# Mutating a minibinder against a thioredoxin-like fold protein

The target was a thioredoxin-like fold domain-containing protein from a Planctomycetia bacterium.

Target sequence: MGRDNIKIDVLFLMRKSCTMCQDVLVKLTPYMENKVNIDFQIVDLDDKKSNYDKKNCAITPAIWVNDKMWYAGSVNMNRFEEKINQLINLE

Starting binder sequence: SLIEEEAKRLFKTLFMAVEQFDNLEDLKDVLKTVFKKLKEMGVSLEEMLKAFKKVYKENPDIDKERLKKVLEEMPDDEYKEYAKALLDFLKNQ

Structure prediction before any mutation:
């Protein structure tokens, strides 16, 4: 066995009316599907049924990682991936 | 008002970004999005400033210099009036 796997919580805040949100989600989803130590949640800010914390965040798209805001309004996918990989390697 | 409450939520989001972002370019994107939304909502300068002042008062430890810098670097003429109003307020604090 070897190392402790600290779970990385990635929260993507979006709205269905947000065109940029869809563009980011298309790129983000395949990257996340292959990461066993990532808990990826997609939350629609307009969905009243959501049980997830919307972080009092009023801007979409937004990415929160381990309760810290990494992006709001836009997402740099290359830098996001680099930062996630750095976080995984530090563990 | 509903407009004031949404404007306050937008500024609270901006303040979270000011505290947590590593670089100014990502922060400029947040600010641009805030101003775009305020304009879409028809928020007056007075309403915007009122909401900003309330959020600012609630966050006394905010990095004022970083706020001023991102406002000074707003490139879009479309949002200059909003940026100037906030800058004028911050410079008197």
């Amino acid at each position: 066995m070897g190392r402790d796997n600290i779970k990385i919580d990635v929260l993507f805040l979006m709205r269905k009316s947000c065109t940029m949100c869809q563009d980011v989600l298309v790129k983000l989803t395949p990257y996340m599907e292959n990461k066993v130590n990532i808990d990826f949640q997609i939350v629609d800010l307009d969905d009243k049924k959501s049980n997830y914390d919307k972080k009092n965040c009023a801007i979409t798209p937004a990415i929160w990682v381990n309760d810290k805001m990494w992006y709001a309004g836009s997402v740099n996918m290359n830098r996001f991936e680099e930062k996630i990989n750095q976080l995984i390697n530090l563990e | 008002s509903l407009i004031e409450e949404e404007a306050k939520r937008l500024f609270k989001t901006l303040f979270m970004a000011v505290e947590q972002f590593d670089n100014l370019e990502d922060l400029k994107d947040v600010l641009k999005t805030v101003f775009k939304k305020l304009k879409e909502m028809g928020v007056s300068l007075e309403e915007m400033l009122k909401a900003f002042k309330k959020v600012y008062k609630e966050n006394p430890d905010i990095d004022k210099e970083r706020l001023k810098k991102v406002l000074e670097e707003m490139p879009d003429d479309e949002y200059k009036e909003y940026a100037k109003a906030l800058l004028d307020f911050l410079k008197n604090q």

All structures and outcomes below were predicted by computation, and none was checked at the bench.

## Design 1: M16Y and D26N

In the starting binder, Met16 on helix 1 lay against target Trp64 and Met69, while Asp26 on helix 2 touched target Tyr71 and formed a salt bridge with Arg79. With M16Y and D26N together, the modelled interface deteriorated sharply. The binder could no longer be placed reliably, so the added bulk, the lost charge or both could have been responsible.

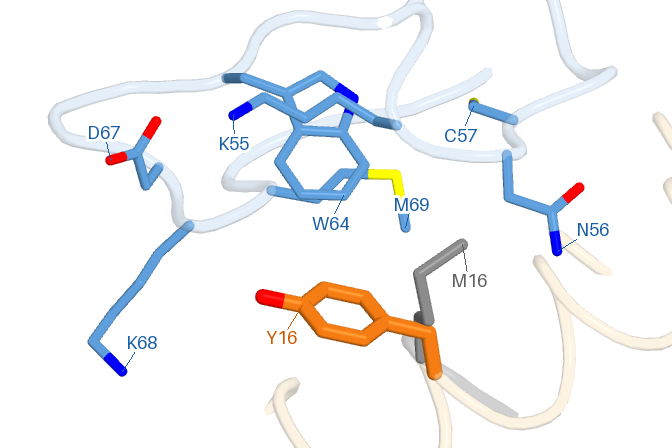
M16Y is shown with the old side chain in gray, the new one in orange, and target residues, including Trp64 and Met69, in blue. Throughout, dashed lines are the polar contacts of just the one model drawn; the description keeps to bonds found in a majority of the models.

## Design 2: A17L and D26E

A17L enlarged a helix 1 alanine that grazed target Met69, and D26E lengthened the acid paired with target Arg79. Predicted binding was much weaker, and the starting sequence remained the incumbent. No dependable binding mode emerged. Either longer side chain might have crowded the interface, but their effects could not be separated.

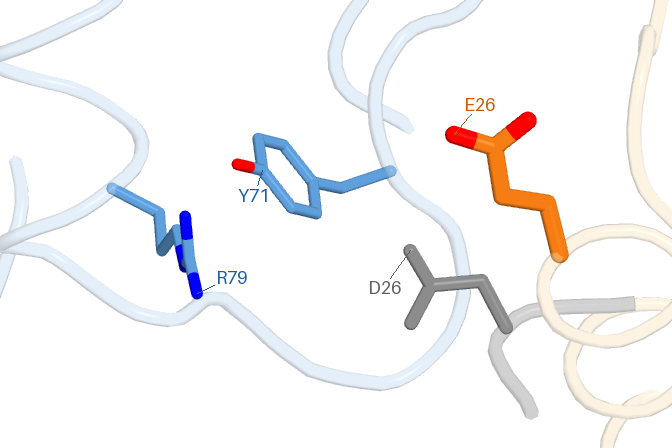
D26E is shown beside target Tyr71 and Arg79.

## Design 3: R9A

Binder Arg9, on helix 1, made only glancing contact with target Asn56 and Ala58. Predicted affinity increased with R9A, and this design became the incumbent. Ala9 just brushed target Ala58, and binder Gln20 lost its packing against target Met69. These contacts did not explain the gain, though a long, charged side chain may have been a burden where it had no real partner.

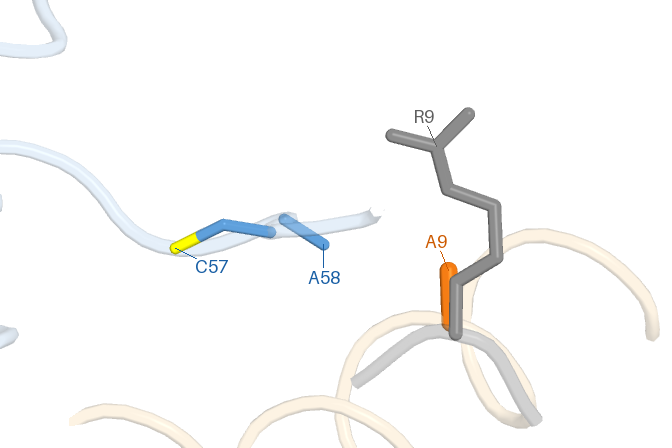
R9A is shown with target Cys57 and Ala58.

## Design 4: E78R

E78R reversed the charge of a binder loop residue that had no persistent contact with the target. Predicted binding was essentially unchanged, and the mutation was not kept. Arg78 found no lasting partner either, presumably because it lay too far from the interface.

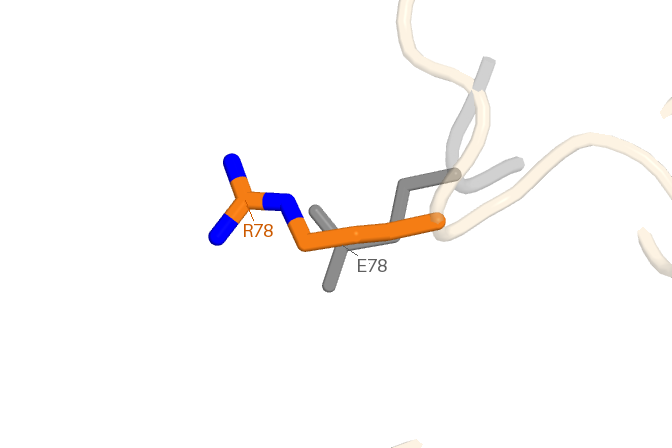
E78R is shown with no target residue near enough to be drawn.

## Design 5: F21Y

Binder Phe21, in the loop between helices 1 and 2, rested on target Met69, Trp70 and Tyr71. F21Y added a hydroxyl to its ring. Predicted affinity decreased steeply, and the incumbent stayed. The complex was too uncertain to inspect, but the site may have lacked either room or a hydrogen-bonding partner for the hydroxyl.

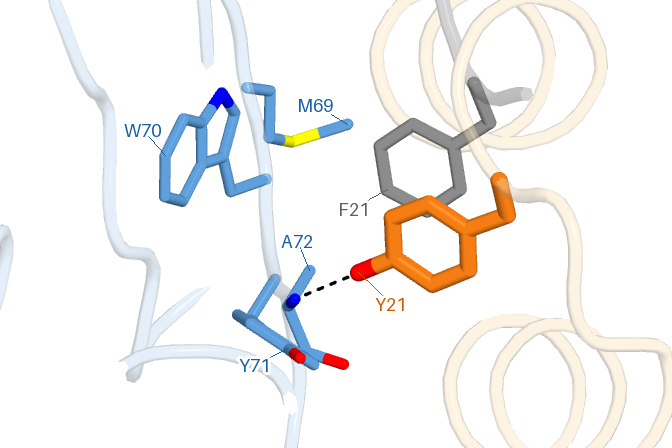
F21Y is shown against target Met69, Trp70, Tyr71 and Ala72.

## Design 6: T13S

On helix 1, binder Thr13 hydrogen-bonded to the backbone of target Ala58 and packed against Cys57 and Ile59. T13S removed its methyl group. The modelled interface deteriorated, so threonine was retained. Ser13 preserved the hydrogen bond and the Ile59 contact but lost Cys57, while binder Val34 gained contact with target Ile59. The methyl probably supplied useful packing beside the bond.

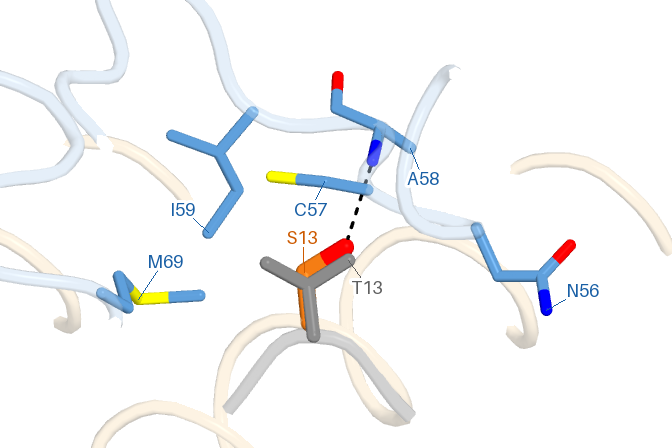
T13S is shown with target residues including Cys57, Ala58 and Ile59.

## Design 7: M16W and F21K

M16W replaced the methionine lying against target Cys57, Trp64 and Met69, and F21K replaced the ring on target Met69, Trp70 and Tyr71. The pair gave far weaker predicted binding and was dropped. No trustworthy arrangement of the complex was found. A charge on a hydrophobic patch and an oversized indole were both plausible causes.

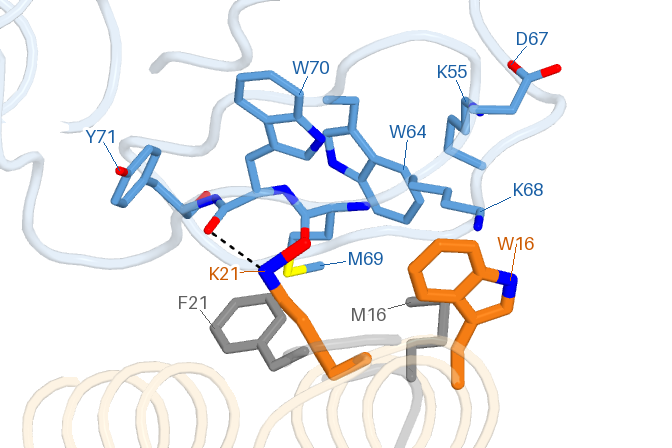
M16W and F21K are shown with target residues including Trp64, Met69, Trp70 and Tyr71.

## Design 8: F21I

F21I exchanged the loop phenylalanine on target Met69, Trp70 and Tyr71 for a smaller, branched hydrophobe. The modelled interface improved greatly, and the mutation joined R9A in the incumbent. Ile21 held on to Met69 and Trp70 but not Tyr71, and binder Ala17 and Gln20 both gained packing against target Met69. The more compact side chain probably let the end of helix 1 settle closer to the target strand, a reading that also fitted the loss with tyrosine.

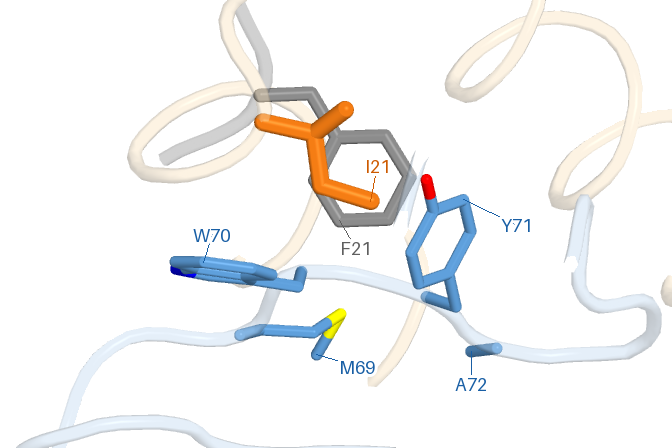
F21I is shown against target Met69, Trp70, Tyr71 and Ala72.

## Design 9: N23Y and V30A

N23Y replaced a loop asparagine that only skimmed target Arg79, and V30A trimmed a helix 2 valine resting on target Ala72. Predicted binding was stronger, and both mutations were carried forward.

Tyr23 lay against target Arg79 and Lys83, and Ala30 made a backbone-to-backbone hydrogen bond with target Ala72. Binder Leu10 gained contact with target Ala58, binder Ile21 reached target Tyr71, and binder Asp22 formed a salt bridge with target Lys83, although binder Met16 left target Met69. Aromatic rings pair well with long cationic side chains, and alanine may have let the backbones approach, but neither mutation was tried alone.

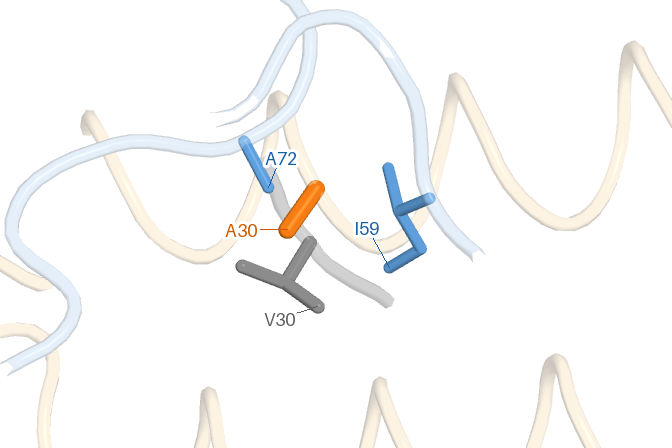
V30A is shown with target Ile59 and Ala72.

## Design 10: T13L

T13L put a purely hydrophobic side chain in place of the threonine that touched target Cys57 and Ile59 and bonded to the Ala58 backbone. Predicted affinity decreased sharply, leaving the incumbent in place. Leu13 contacted target Cys57, Ala58, Ile59 and Met69 but could not make the hydrogen bond. Binder Leu10, Gln20 and Ile21 lost target Ala58, Trp64 and Tyr71, respectively, while Gln20 picked up target Lys68. Leucine seemed both to remove an anchor and to disturb the seating of helix 1.

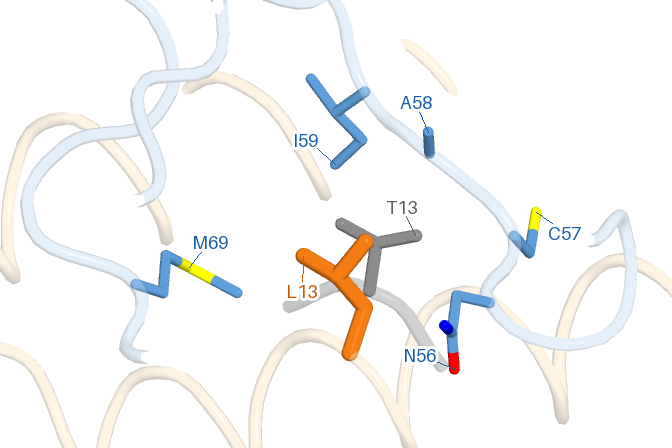
T13L is shown with target Asn56, Cys57, Ala58, Ile59 and Met69.

## Design 11: T13S and Y23W

T13S trimmed the threonine bound to target Cys57, Ala58 and Ile59, while Y23W enlarged the ring on target Arg79 and Lys83. Predicted affinity stayed about level, and neither was adopted. Ser13 kept all of threonine's contacts this time, whereas Trp23 retained only Arg79. Binder Glu6 gained a salt bridge with target Arg15, and binder Met16 touched target Cys57. Serine may have been better tolerated here than in design 6, or tryptophan may have offset its cost.

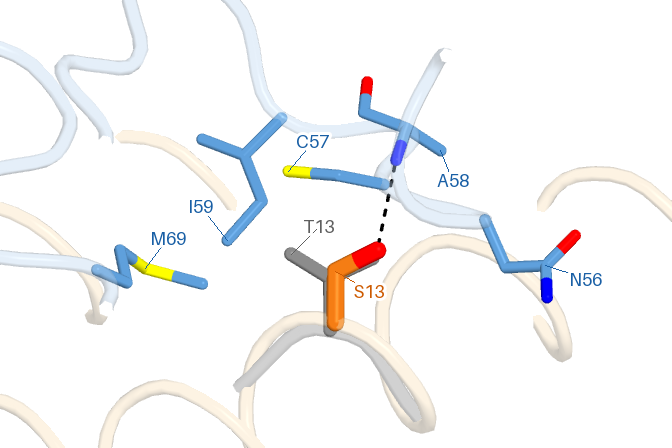
T13S is shown beside target residues including Cys57, Ala58 and Ile59.

## Design 12: D26Y

Binder Asp26 sat against target Tyr71 and paired with Arg79 before D26Y replaced it with a neutral ring. Predicted binding was weaker than the incumbent's, so aspartate stayed. Tyr26 touched target Tyr71 and Asn76, but the salt bridge was gone. Binder Tyr23 also lost target Arg79, and binder Lys36 lost target Met20. The new packing apparently could not replace the interactions around the arginine.

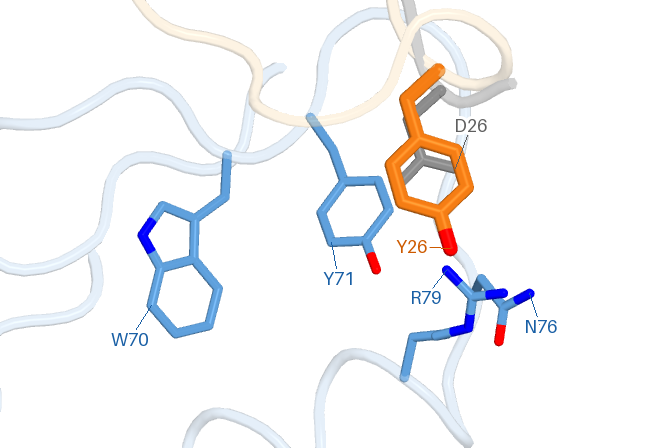
D26Y is shown with target Trp70, Tyr71, Asn76 and Arg79.

## Design 13: K36V

K36V shortened a helix 2 lysine that leaned on target Met20. It made no appreciable difference to predicted binding and was not retained. Val36 had no consistent target contact, but binder Thr33 now reached Met20. Either the lysine contributed little or the threonine compensated.

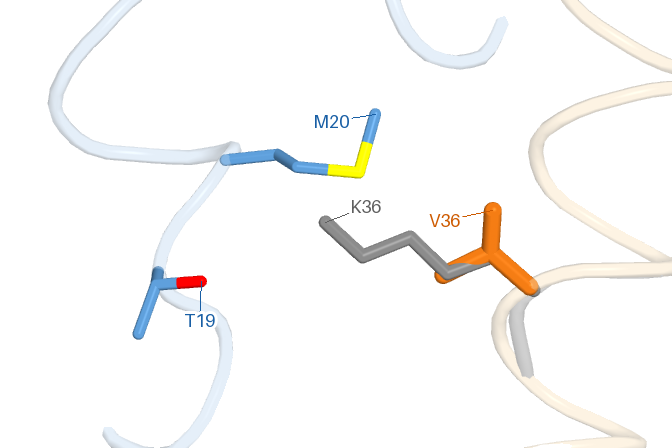
K36V is shown near target Thr19 and Met20.

## Design 14: L14F

Binder Leu14, on helix 1, was only just in reach of target Ile59. With L14F, predicted affinity held about steady, and the incumbent stood. Phe14 made similarly marginal contact, and binder Lys36 lost target Met20. The larger ring seemed to add no useful surface to the interface.

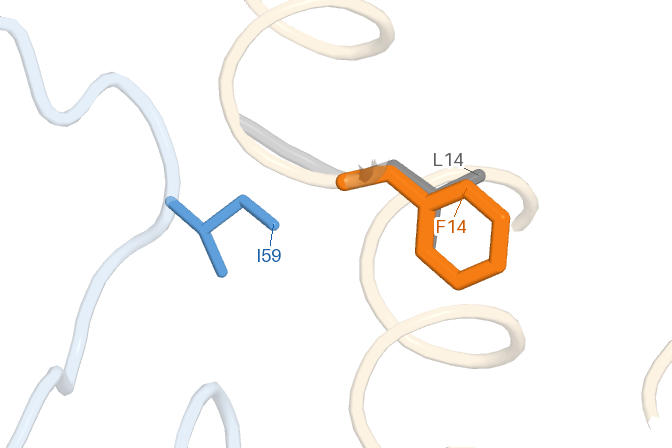
L14F is shown beside target Ile59.

## Design 15: A9L and T13L

A9L enlarged the alanine that brushed target Ala58, and T13L replaced the threonine bonded to that residue's backbone and touching target Cys57 and Ile59. The modelled interface deteriorated severely, and both were discarded. Leu9 merely grazed target Asn56 and Ala58, while Leu13 touched Cys57 and Ile59 without the hydrogen bond. The shifts at binder Leu10, Gln20 and Ile21 repeated those in design 10, suggesting that T13L was enough to account for the loss.

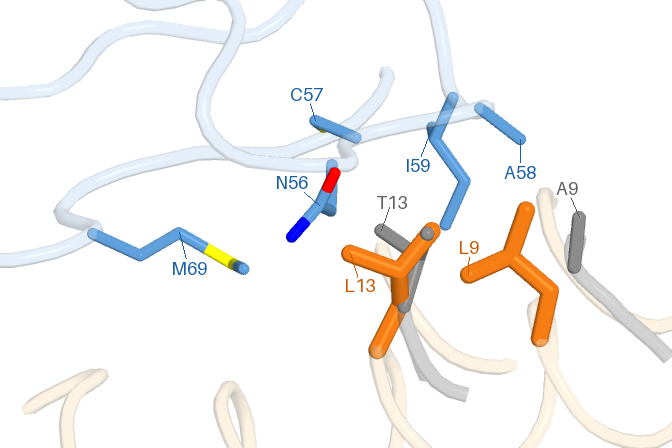
A9L and T13L are shown with target residues including Asn56, Cys57, Ala58 and Ile59.

## Design 16: D26Y and D29S

Both mutations removed acids from helix 2: Asp26 contacted target Tyr71 and Arg79, and Asp29 touched and hydrogen-bonded to target Ser74. Predicted binding was much weaker, and the incumbent was kept. Tyr26 lay against Tyr71 and Arg79 without a salt bridge, Ser29 bonded to the side chain and backbone of Ser74, and binder Lys36 lost target Met20. The loss exceeded that from D26Y alone, so Asp29 probably offered something beyond hydrogen bonding, perhaps its charge or packing.

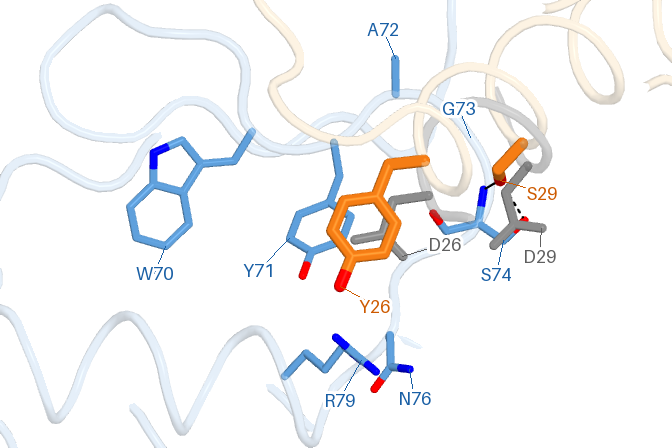
D26Y and D29S are shown with target residues including Tyr71, Ser74 and Arg79.

## Design 17: V34Y

V34Y introduced a large ring on helix 2 where valine had met target Ile59. Predicted affinity decreased, and valine was retained. Tyr34 still touched Ile59, but the backbone hydrogen bond between binder Ala30 and target Ala72 disappeared. The extra bulk may have held the helix away from the target strand.

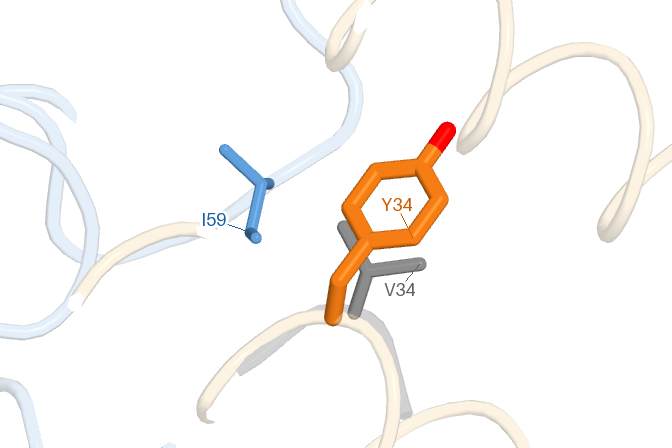
V34Y is shown next to target Ile59.

## Design 18: M16Q

In the incumbent, Met16 rested on target Trp64, and M16Q substituted a polar side chain of similar length. The modelled interface neither improved nor deteriorated appreciably, so methionine stayed. Gln16 kept the Trp64 contact and added a hydrogen bond to the backbone of target Lys55. That bond may only have repaid the cost of taking the amide out of water.

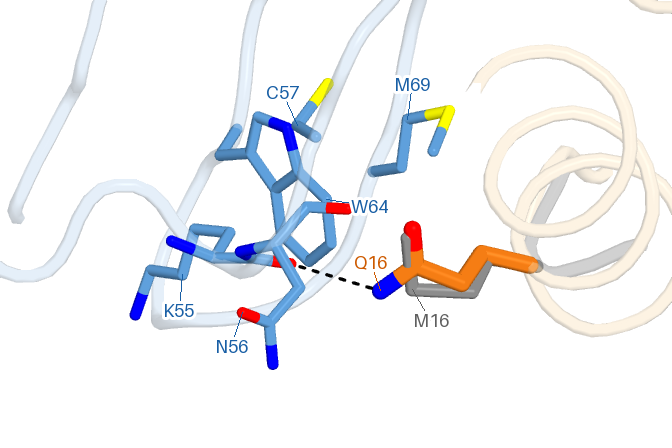
M16Q is shown with target residues including Lys55 and Trp64.

## Design 19: T13F

T13F placed an aromatic ring where threonine had bonded to the backbone of target Ala58 and touched Cys57 and Ile59. The result was weaker predicted binding, and the incumbent remained. Phe13 spread over target Cys57, Ala58, Ile59, Met69 and Ala72, while binder Leu10 gained target Ile59 and binder Met16 regained target Met69. This broader packing may explain why phenylalanine cost less than leucine, but it apparently did not make up for the missing hydrogen bond.

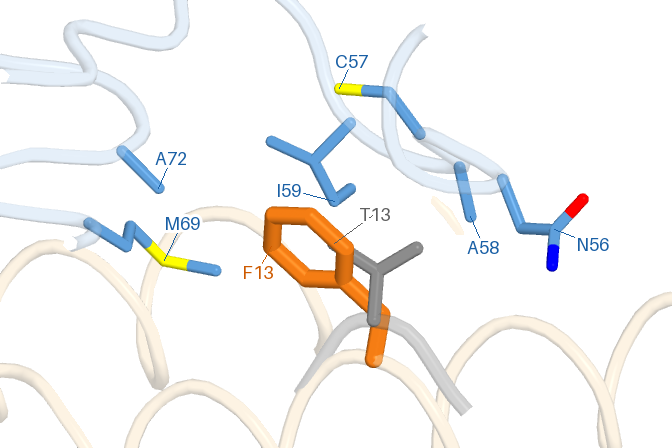
T13F is shown with target residues including Cys57, Ala58, Ile59, Met69 and Ala72.

## The final design

The best binder overall was design 9, carrying R9A, F21I, N23Y and V30A. Its interface was modelled with confidence, and its predicted binding was much stronger than that of the starting sequence.

Final binder sequence: SLIEEEAKALFKTLFMAVEQIDYLEDLKDALKTVFKKLKEMGVSLEEMLKAFKKVYKENPDIDKERLKKVLEEMPDDEYKEYAKALLDFLKNQ

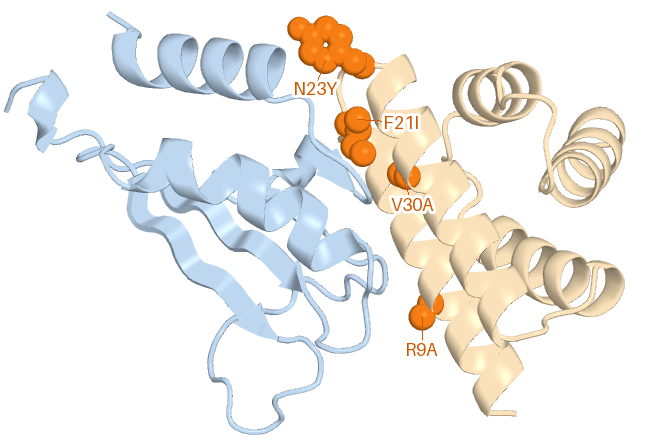
The whole final complex is shown with the target in pale blue, the binder in pale orange and the side chains that differ from the start as orange spheres.

## What this target wants from a binder

The predictions favored a close fit against the target's Cys57 to Ile59 loop and its Met69 to Ala72 strand. At binder position 13, they preferred a small hydroxyl side chain bonded to the backbone of target Ala58, with threonine more dependable than serine. At position 21 they preferred isoleucine, a compact hydrophobe, on target Met69, Trp70 and Tyr71. Binder Ala17 and Gln20 also met target Met69, the glutamine bonding to its backbone. Alanine did better than arginine at position 9, and methionine or glutamine at position 16 served about equally against target Trp64.

On binder helix 2, the favored residues were aspartates at 26 and 29, facing target Arg79 and Ser74, and valine at 34, against target Ile59. Binder Ala30 and the loop residue Tyr23 were favored as a pair, giving a backbone hydrogen bond to target Ala72 and an aromatic ring against target Arg79 and Lys83.

The predictions argued against leucine or phenylalanine at binder position 13 and against tyrosine at 21, 26 or 34. Large aromatics at 16, leucine at 17, lysine at 21, and asparagine or glutamate at 26 were suspect too, though each appeared only in a double mutant. The mutations at 14, 36 and 78 changed little. Added bulk was disfavored wherever it cost a hydrogen bond to the target's backbone or the salt bridge to target Arg79, even when it brought new contacts.